Nanobody variants against an SH2 domain-containing protein from Portuninae

The target, an SH2 domain-containing protein from Portuninae: MSGEDGMFLIRPSTKSGDPLTLVLNLEKHLYNINIRQRPDSLFALGKEKAQEKAFSSLDELVITYTTEPIKLENGKMAFLKHSPSKTRLQ

The starting nanobody: QVQLVESGGGLVQAGGSLRLSCAASGSTSSIRIMGWYRQAPGKQRELVAAITRGGITVYADSVKGRFTISRGNAKNTVYLQMNSLSVEDTAVYYCAAIVMTIEGGSFGERYYSYWGQGTQVTVSS

Modelled complex:
């Protein structure tokens, strides 16, 4: 995980019953946020909440949080950003 | 290895309409999301609309009800129908293709973007 605020990756979870973890860079710190799969098979980000956003796919989750902030437990807000592609030779 | 070609920009009077088109070529099977971003002078590039491979659409609040994103039959072309244009919509509009790759030994998934050259949309009062 490198560099810019909002850069992220999704990996298998190693410590919980949740299947996936969103790893997010913000202000040079990495945040690990659980991606839960609910009994209705939808994905949700973070701790369970009443009336939380739920998604049919990771693609939907990712594009939604590009335009809506993720509220971190420390009160900071982050938007997901996609990495620039390697489209030119170095 | 994705190339994007935009078309359809131009000058239009307020209240008018434009339709942008974007065609992707190259390694298109890995594209998970296609969409449109825009950048006005002095502002950051912002998402306008996107559509996932599964057909889910997302819109910026400022364009909801006025803009419609759609996908061509082969899923390598997206269109942005822009209605009820105002001067605040003036910007360079960029097509984006967002691909997912696996990186590193932890099997991390990353989303990367490829961008078109941009097409100017100018709305006159």
């Amino acid at each position: 995980m490198s560099g810019e605020d909002g850069m992220f990756l999704i990996r298998p979870s190693t410590k919980s019953g949740d299947p996936l973890t969103l790893v997010l860079n913000l202000e040079k710190h990495l945040y690990n946020i659980n991606i839960r799969q609910r009994p209705d098979s939808l994905f949700a980000l973070g701790k369970e909440k009443a009336q939380e956003k739920a998604f049919s796919s990771l693609d939907e989750l990712v594009i939604t949080y590009t335009t809506e902030p993720i509220k971190l437990e420390n009160g900071k807000m982050a938007f997901l950003k996609h990495s620039p592609s390697k489209t030119r030779l170095q | 290895q994705v190339q994007l070609v935009e078309s359809g920009g131009g000058l239009v009077q307020a209240g008018g309409s434009l339709r942008l088109s974007c065609a992707a070529s190259g390694s298109t099977s890995s594209i998970r999301i296609m969409g449109w971003y825009r950048q006005a002078p002095g502002k950051q590039r912002e998402l306008v609309a996107a559509i996932t491979r599964g057909g889910i659409t997302v819109y910026a609040d400022s364009v909801k009800g006025r803009f419609t994103i759609s996908r061509g039959n082969a899923k390598n072309t997206v269109y942005l129908q822009m209605n009820s244009l105002s001067v605040e919509d003036t910007a360079v509009y960029y097509c984006a293709a967002i691909v997912m790759t696996i990186e590193g030994g932890s099997f991390g998934e990353r989303y990367y973007s490829y961008w078109g050259q941009g097409t100017q949309v100018t709305v006159s009062s």

All structures and binding effects here were computed rather than measured, and may be mistaken.

The first variant put isoleucine in place of Gly108 in the binder's CDR3 (numbering is sequential along each chain). The glycine only grazed target Ile10 and Arg11. The edit gave a large gain in predicted affinity, and this variant became the incumbent, the design to beat. Ile108 packed against target Leu9, while binder Phe107 picked up target Pro12 and binder Tyr114 lost target Thr87. Covering the leucine with a branched hydrocarbon probably helped, as may a stiffer loop.

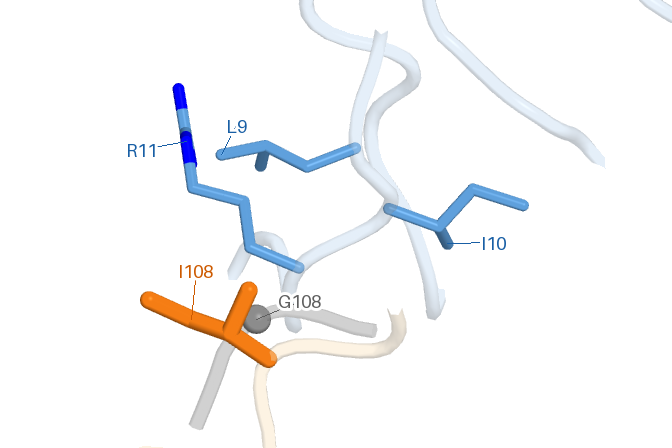
Isoleucine (orange) in place of binder Gly108 (gray), with target Leu9, Ile10 and Arg11 in blue. Each close-up shows one of several predicted models, with close polar atoms joined by dashes; the text counts only contacts that most of the models share.

Next came serine in place of Ile56, a CDR2 residue resting against Glu60 on a target helix. Once the edit was made, the nanobody was predicted to bind about as before, and the incumbent stayed. Serine still reached Glu60, suggesting that this contact needed little hydrophobic bulk.

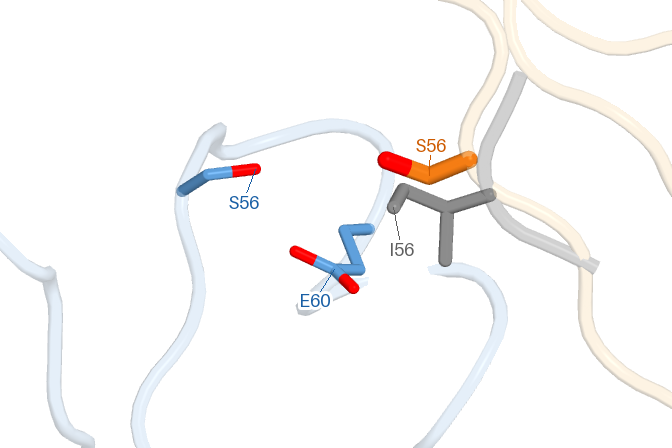
Serine in place of binder Ile56, with the target's Ser56 and Glu60.

Glutamine in place of Ile98 altered a CDR3 side chain that lay against target His82. The predicted consequence was greatly weakened binding. No reliable pose emerged, so it is only an inference that a polar amide suited the histidine ring less well than hydrocarbon did.

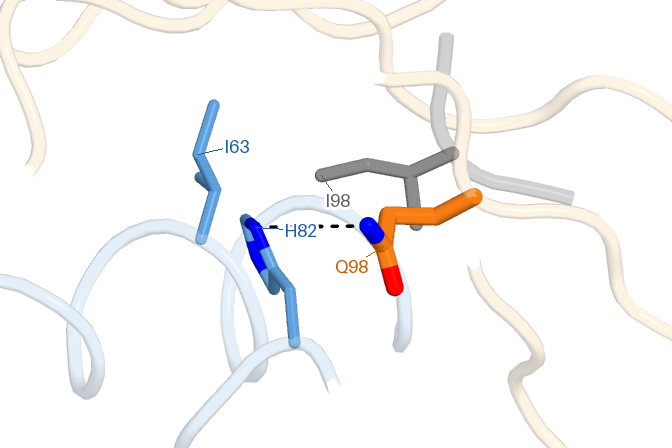
Glutamine in place of binder Ile98, with target Ile63 and His82.

In CDR1, leucine went in place of Arg32, which packed against target Asp59 and formed a salt bridge with it. This variant showed a large loss of predicted affinity and could not be placed on the target with confidence. Leucine presumably left the carboxylate short of a polar partner.

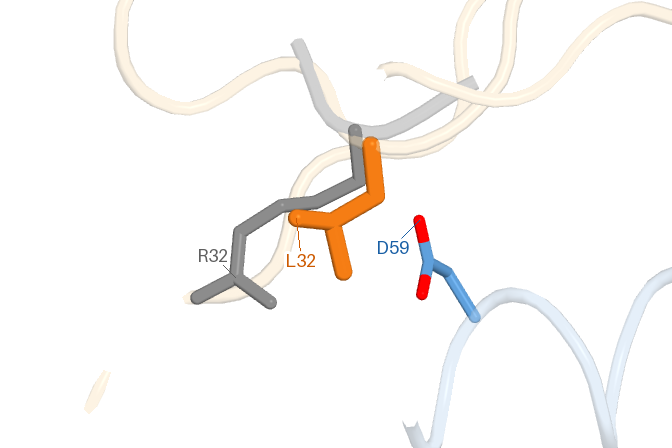
Leucine in place of binder Arg32, with target Asp59.

Asparagine in place of Tyr114 changed a CDR3 residue that leaned on target Ser85. With asparagine there, the nanobody was expected to bind more loosely. The shorter side chain hardly reached Ser85, so the ring had probably supplied useful contact with that loop.

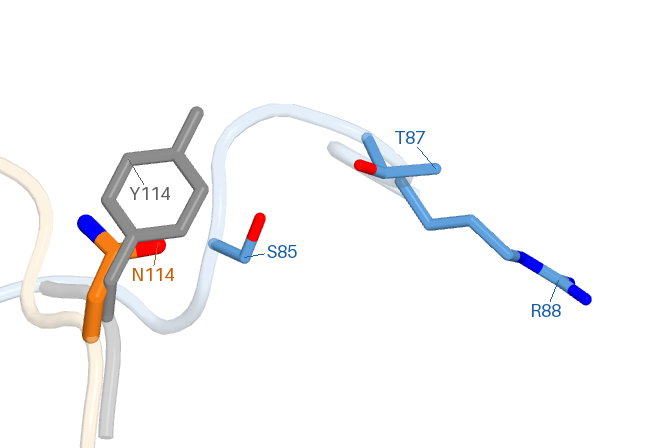
Asparagine in place of binder Tyr114, with target Ser85, Thr87 and Arg88.

Tyrosine was then tried in place of Ala50, whose methyl group in CDR2 met Ile63 on the target helix. The computed consequence was much weaker binding, with no trustworthy pose. Most likely the ring could not fit where the helix came close enough to touch an alanine.

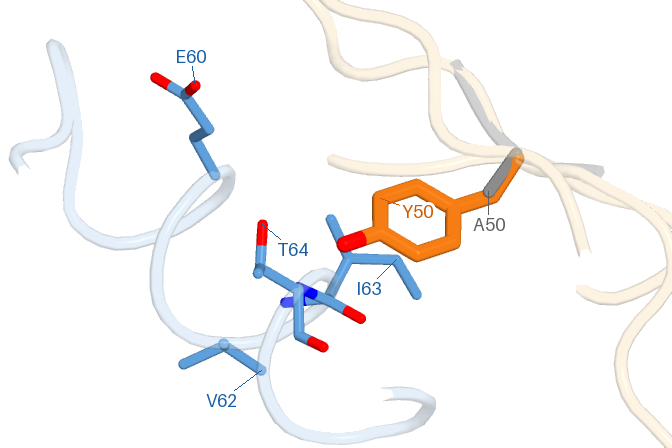
Tyrosine in place of binder Ala50, laid onto the earlier design's pose, with target Glu60, Val62, Ile63 and Thr64.

Another variant had leucine in place of Tyr111. This CDR3 tyrosine packed against target Phe8 and Val62, hydrogen-bonded to Asp59, and paired its backbone with that of Ser83. Predicted affinity fell sharply. The pose was uncertain, but leucine has neither the flat ring nor the hydroxyl, and probably could not serve both the hydrophobic patch and the aspartate.

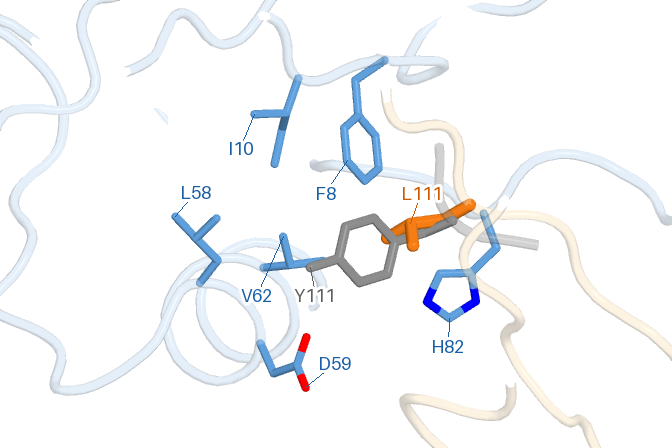
Leucine in place of binder Tyr111, with target Phe8, Ile10, Leu58, Asp59, Val62 and His82.

Aspartate in place of Ala50 revisited the CDR2 contact with target Ile63. Once it was introduced, the modelled nanobody bound more loosely. It also took a different pose, with Asp50 forming a salt bridge to target Arg88. A charge beside Ile63 was probably costly to bury, and the new arrangement apparently did not compensate.

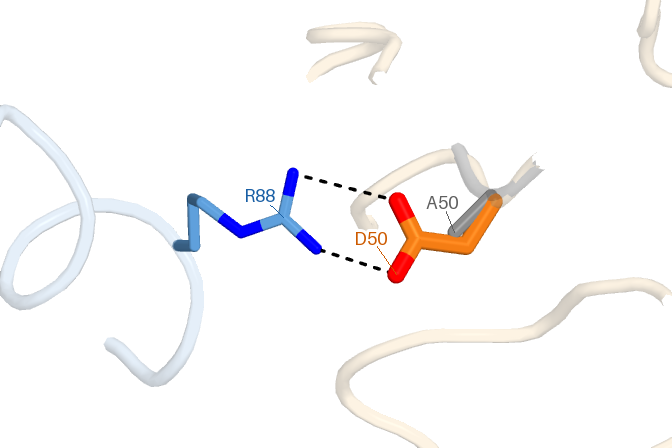
Aspartate in place of binder Ala50, with the old binder laid onto the new pose and target Arg88 drawn.

The incumbent, still carrying only the Ile108 edit, next received glycine in place of Phe107, whose ring in CDR3 lay on target Pro12. The predicted consequence was strengthened binding, and this variant became the incumbent. Gly107 merely brushed target Ile10 and Pro12, so the contacts did not explain the gain. Perhaps a freer backbone let its neighbours settle better.

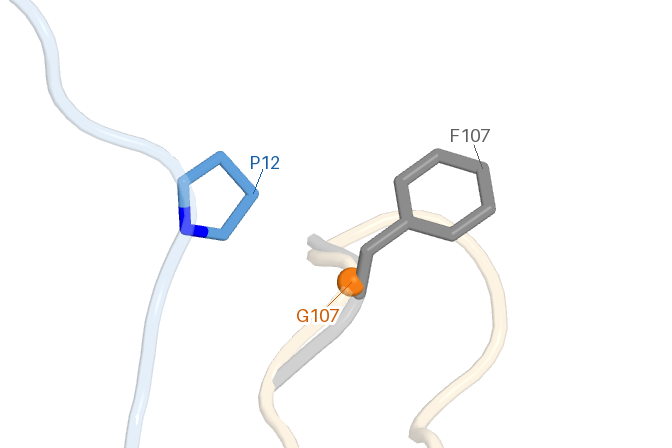
Glycine in place of binder Phe107, with target Pro12.

Serine in place of Ile56 was tried again on this background, where the isoleucine still touched target Glu60. Predicted affinity was about level, and the edit was not kept. Serine again maintained the contact, consistent with a tolerant position.

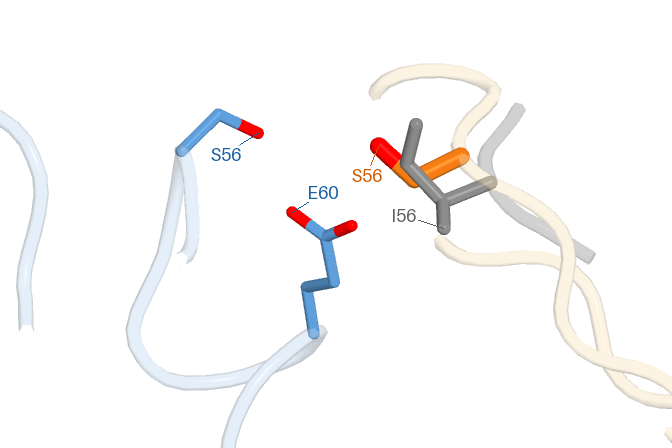
Serine in place of binder Ile56, shown with target Ser56 and Glu60.

Phenylalanine in place of Tyr111 removed the hydroxyl that bonded to target Asp59, leaving the ring that met Phe8 and Val62. After this edit, the nanobody was predicted to hold the target less tightly. Phe111 kept that packing and the backbone bond to target Ser83, and added contact with Ile10. The missing hydrogen bond was therefore the likely cost, while the larger loss with leucine suggested that the ring mattered too.

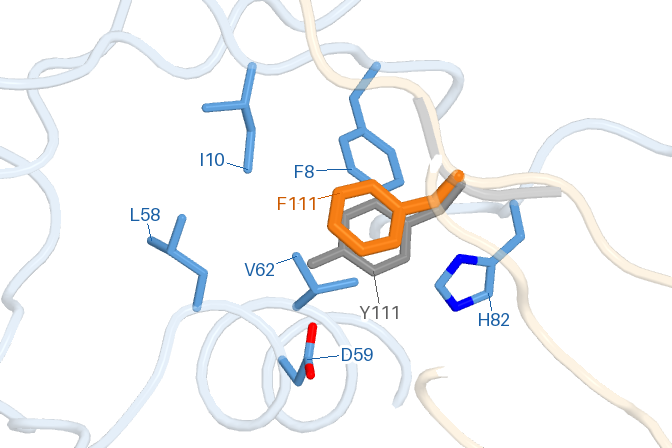
Phenylalanine in place of binder Tyr111, with target Phe8, Ile10, Leu58, Asp59, Val62 and His82.

Tyrosine went in place of Glu109, a CDR3 residue whose only contact was a backbone-to-backbone hydrogen bond with Ile10 on a target strand. The computed consequence was stronger binding, making this variant the incumbent. Tyr109 kept the bond and packed against target Ile10 and Leu58, although binder Arg110 lost its contact with target Leu9. An aromatic ring probably suited these aliphatic side chains better than a carboxylate had.

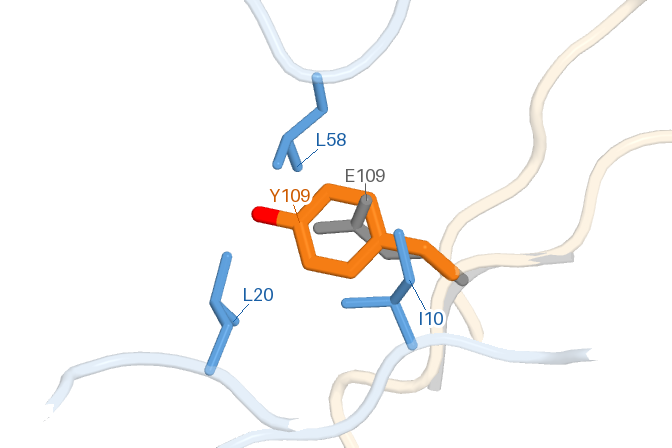
Tyrosine in place of binder Glu109, with target Ile10, Leu20 and Leu58.

Arginine in place of Tyr112 replaced a CDR3 ring that rested on target Ser83. The variant roughly matched the incumbent in predicted affinity and was not carried forward. Arg112 only skimmed target Ser83, Pro84 and Ser85, and binder Tyr111 lost its backbone bond to Ser83. The contacts did not reveal why these losses cost so little.

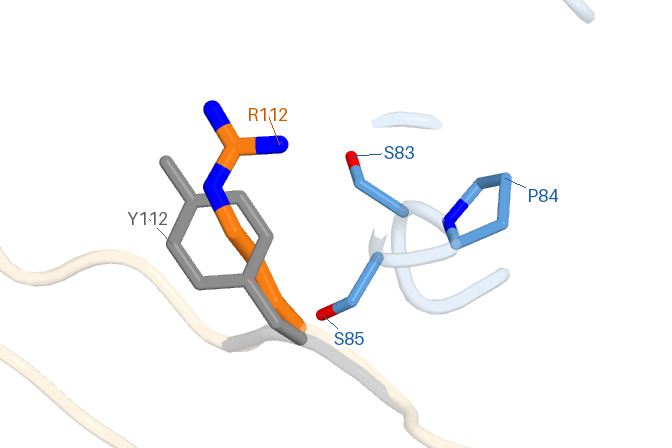
Arginine in place of binder Tyr112, with target Ser83, Pro84 and Ser85.

Asparagine in place of Arg32 put a neutral amide at the site of the CDR1 salt bridge to target Asp59. With this edit, the nanobody was expected to bind much as before, and the incumbent kept its arginine. Asn32 packed against Asp59 and hydrogen-bonded to it, while binder Tyr111 gained a bond to that aspartate's backbone. Set beside the leucine variant, this suggested that a polar partner mattered more than a positive charge.

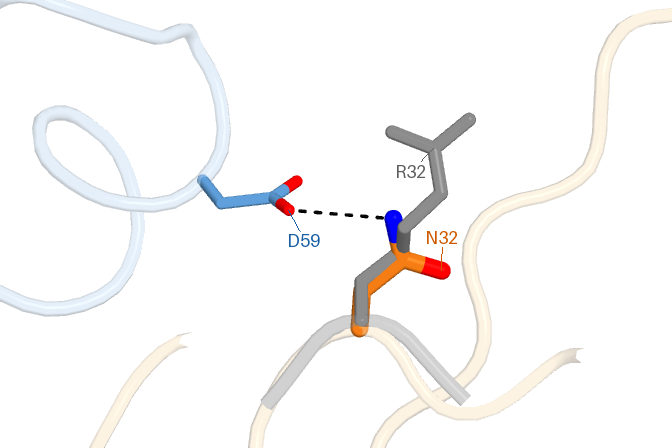
Asparagine in place of binder Arg32, with target Asp59.

Phenylalanine in place of Tyr112 took the hydroxyl off the binder ring lying against target Ser83. The predicted consequence was preserved binding, and the incumbent stood. Phe112 made the same contact, so this hydroxyl appeared dispensable, unlike that of Tyr111.

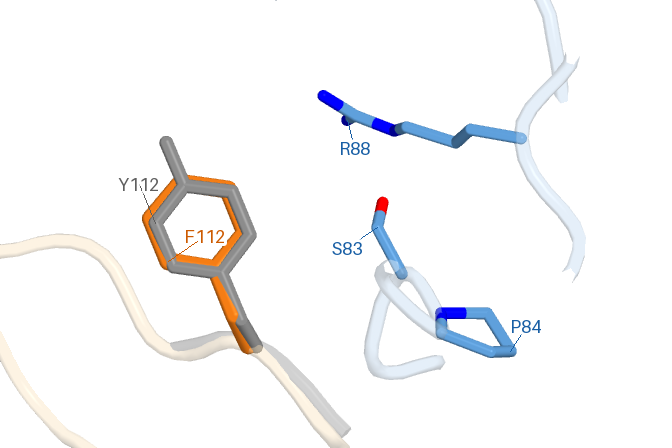
Phenylalanine in place of binder Tyr112, with target Ser83, Pro84 and Arg88.

Histidine in place of Tyr114 changed the binder ring that met target Ser85. Predicted affinity was about equal, leaving the incumbent unchanged. Histidine kept the packing that asparagine had largely lost, suggesting that a smaller aromatic ring was enough.

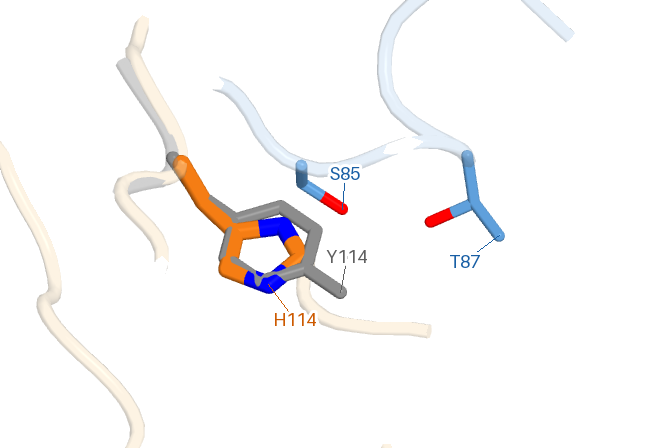
Histidine in place of binder Tyr114, with target Ser85 and Thr87.

The best design overall carried three CDR3 edits: glycine in place of Phe107, isoleucine in place of Gly108 and tyrosine in place of Glu109. It was predicted to bind far better than the starting nanobody, through a confidently modelled interface.

Its sequence: QVQLVESGGGLVQAGGSLRLSCAASGSTSSIRIMGWYRQAPGKQRELVAAITRGGITVYADSVKGRFTISRGNAKNTVYLQMNSLSVEDTAVYYCAAIVMTIEGGSGIYRYYSYWGQGTQVTVSS

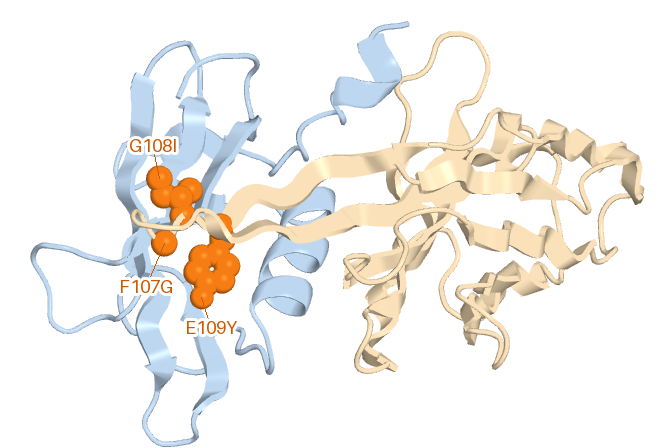
The whole final complex, with the target pale blue, the binder pale orange and the side chains that differ from the start as orange spheres.

Against this target, the predictions favored a CDR3 that made backbone hydrogen bonds to the strand at Ile10 and the loop at Ser83 and Ser85, while covering the nearby hydrophobic surface. That meant a branched hydrophobic residue at binder position 108 for target Leu9, an aromatic at 109 for target Ile10 and Leu58, and glycine rather than phenylalanine at 107. Tyrosine was preferred at 111, with its ring on target Phe8 and Val62 and its hydroxyl toward Asp59, and isoleucine at 98 against target His82.

Along the target helix, the models favored a hydrogen-bond donor at binder position 32 facing Asp59, and a small nonpolar residue at 50 facing Ile63, which binder Ile33, Leu47 and Val58 also touched. By the target loop, binder position 114 did best with a ring, either tyrosine or histidine, while positions 56 and 112 tolerated the edits tried. The predictions argued against bulk or negative charge at 50, a purely hydrophobic side chain at 32, an amide at 98 or 114, and giving up the ring or hydroxyl of Tyr111.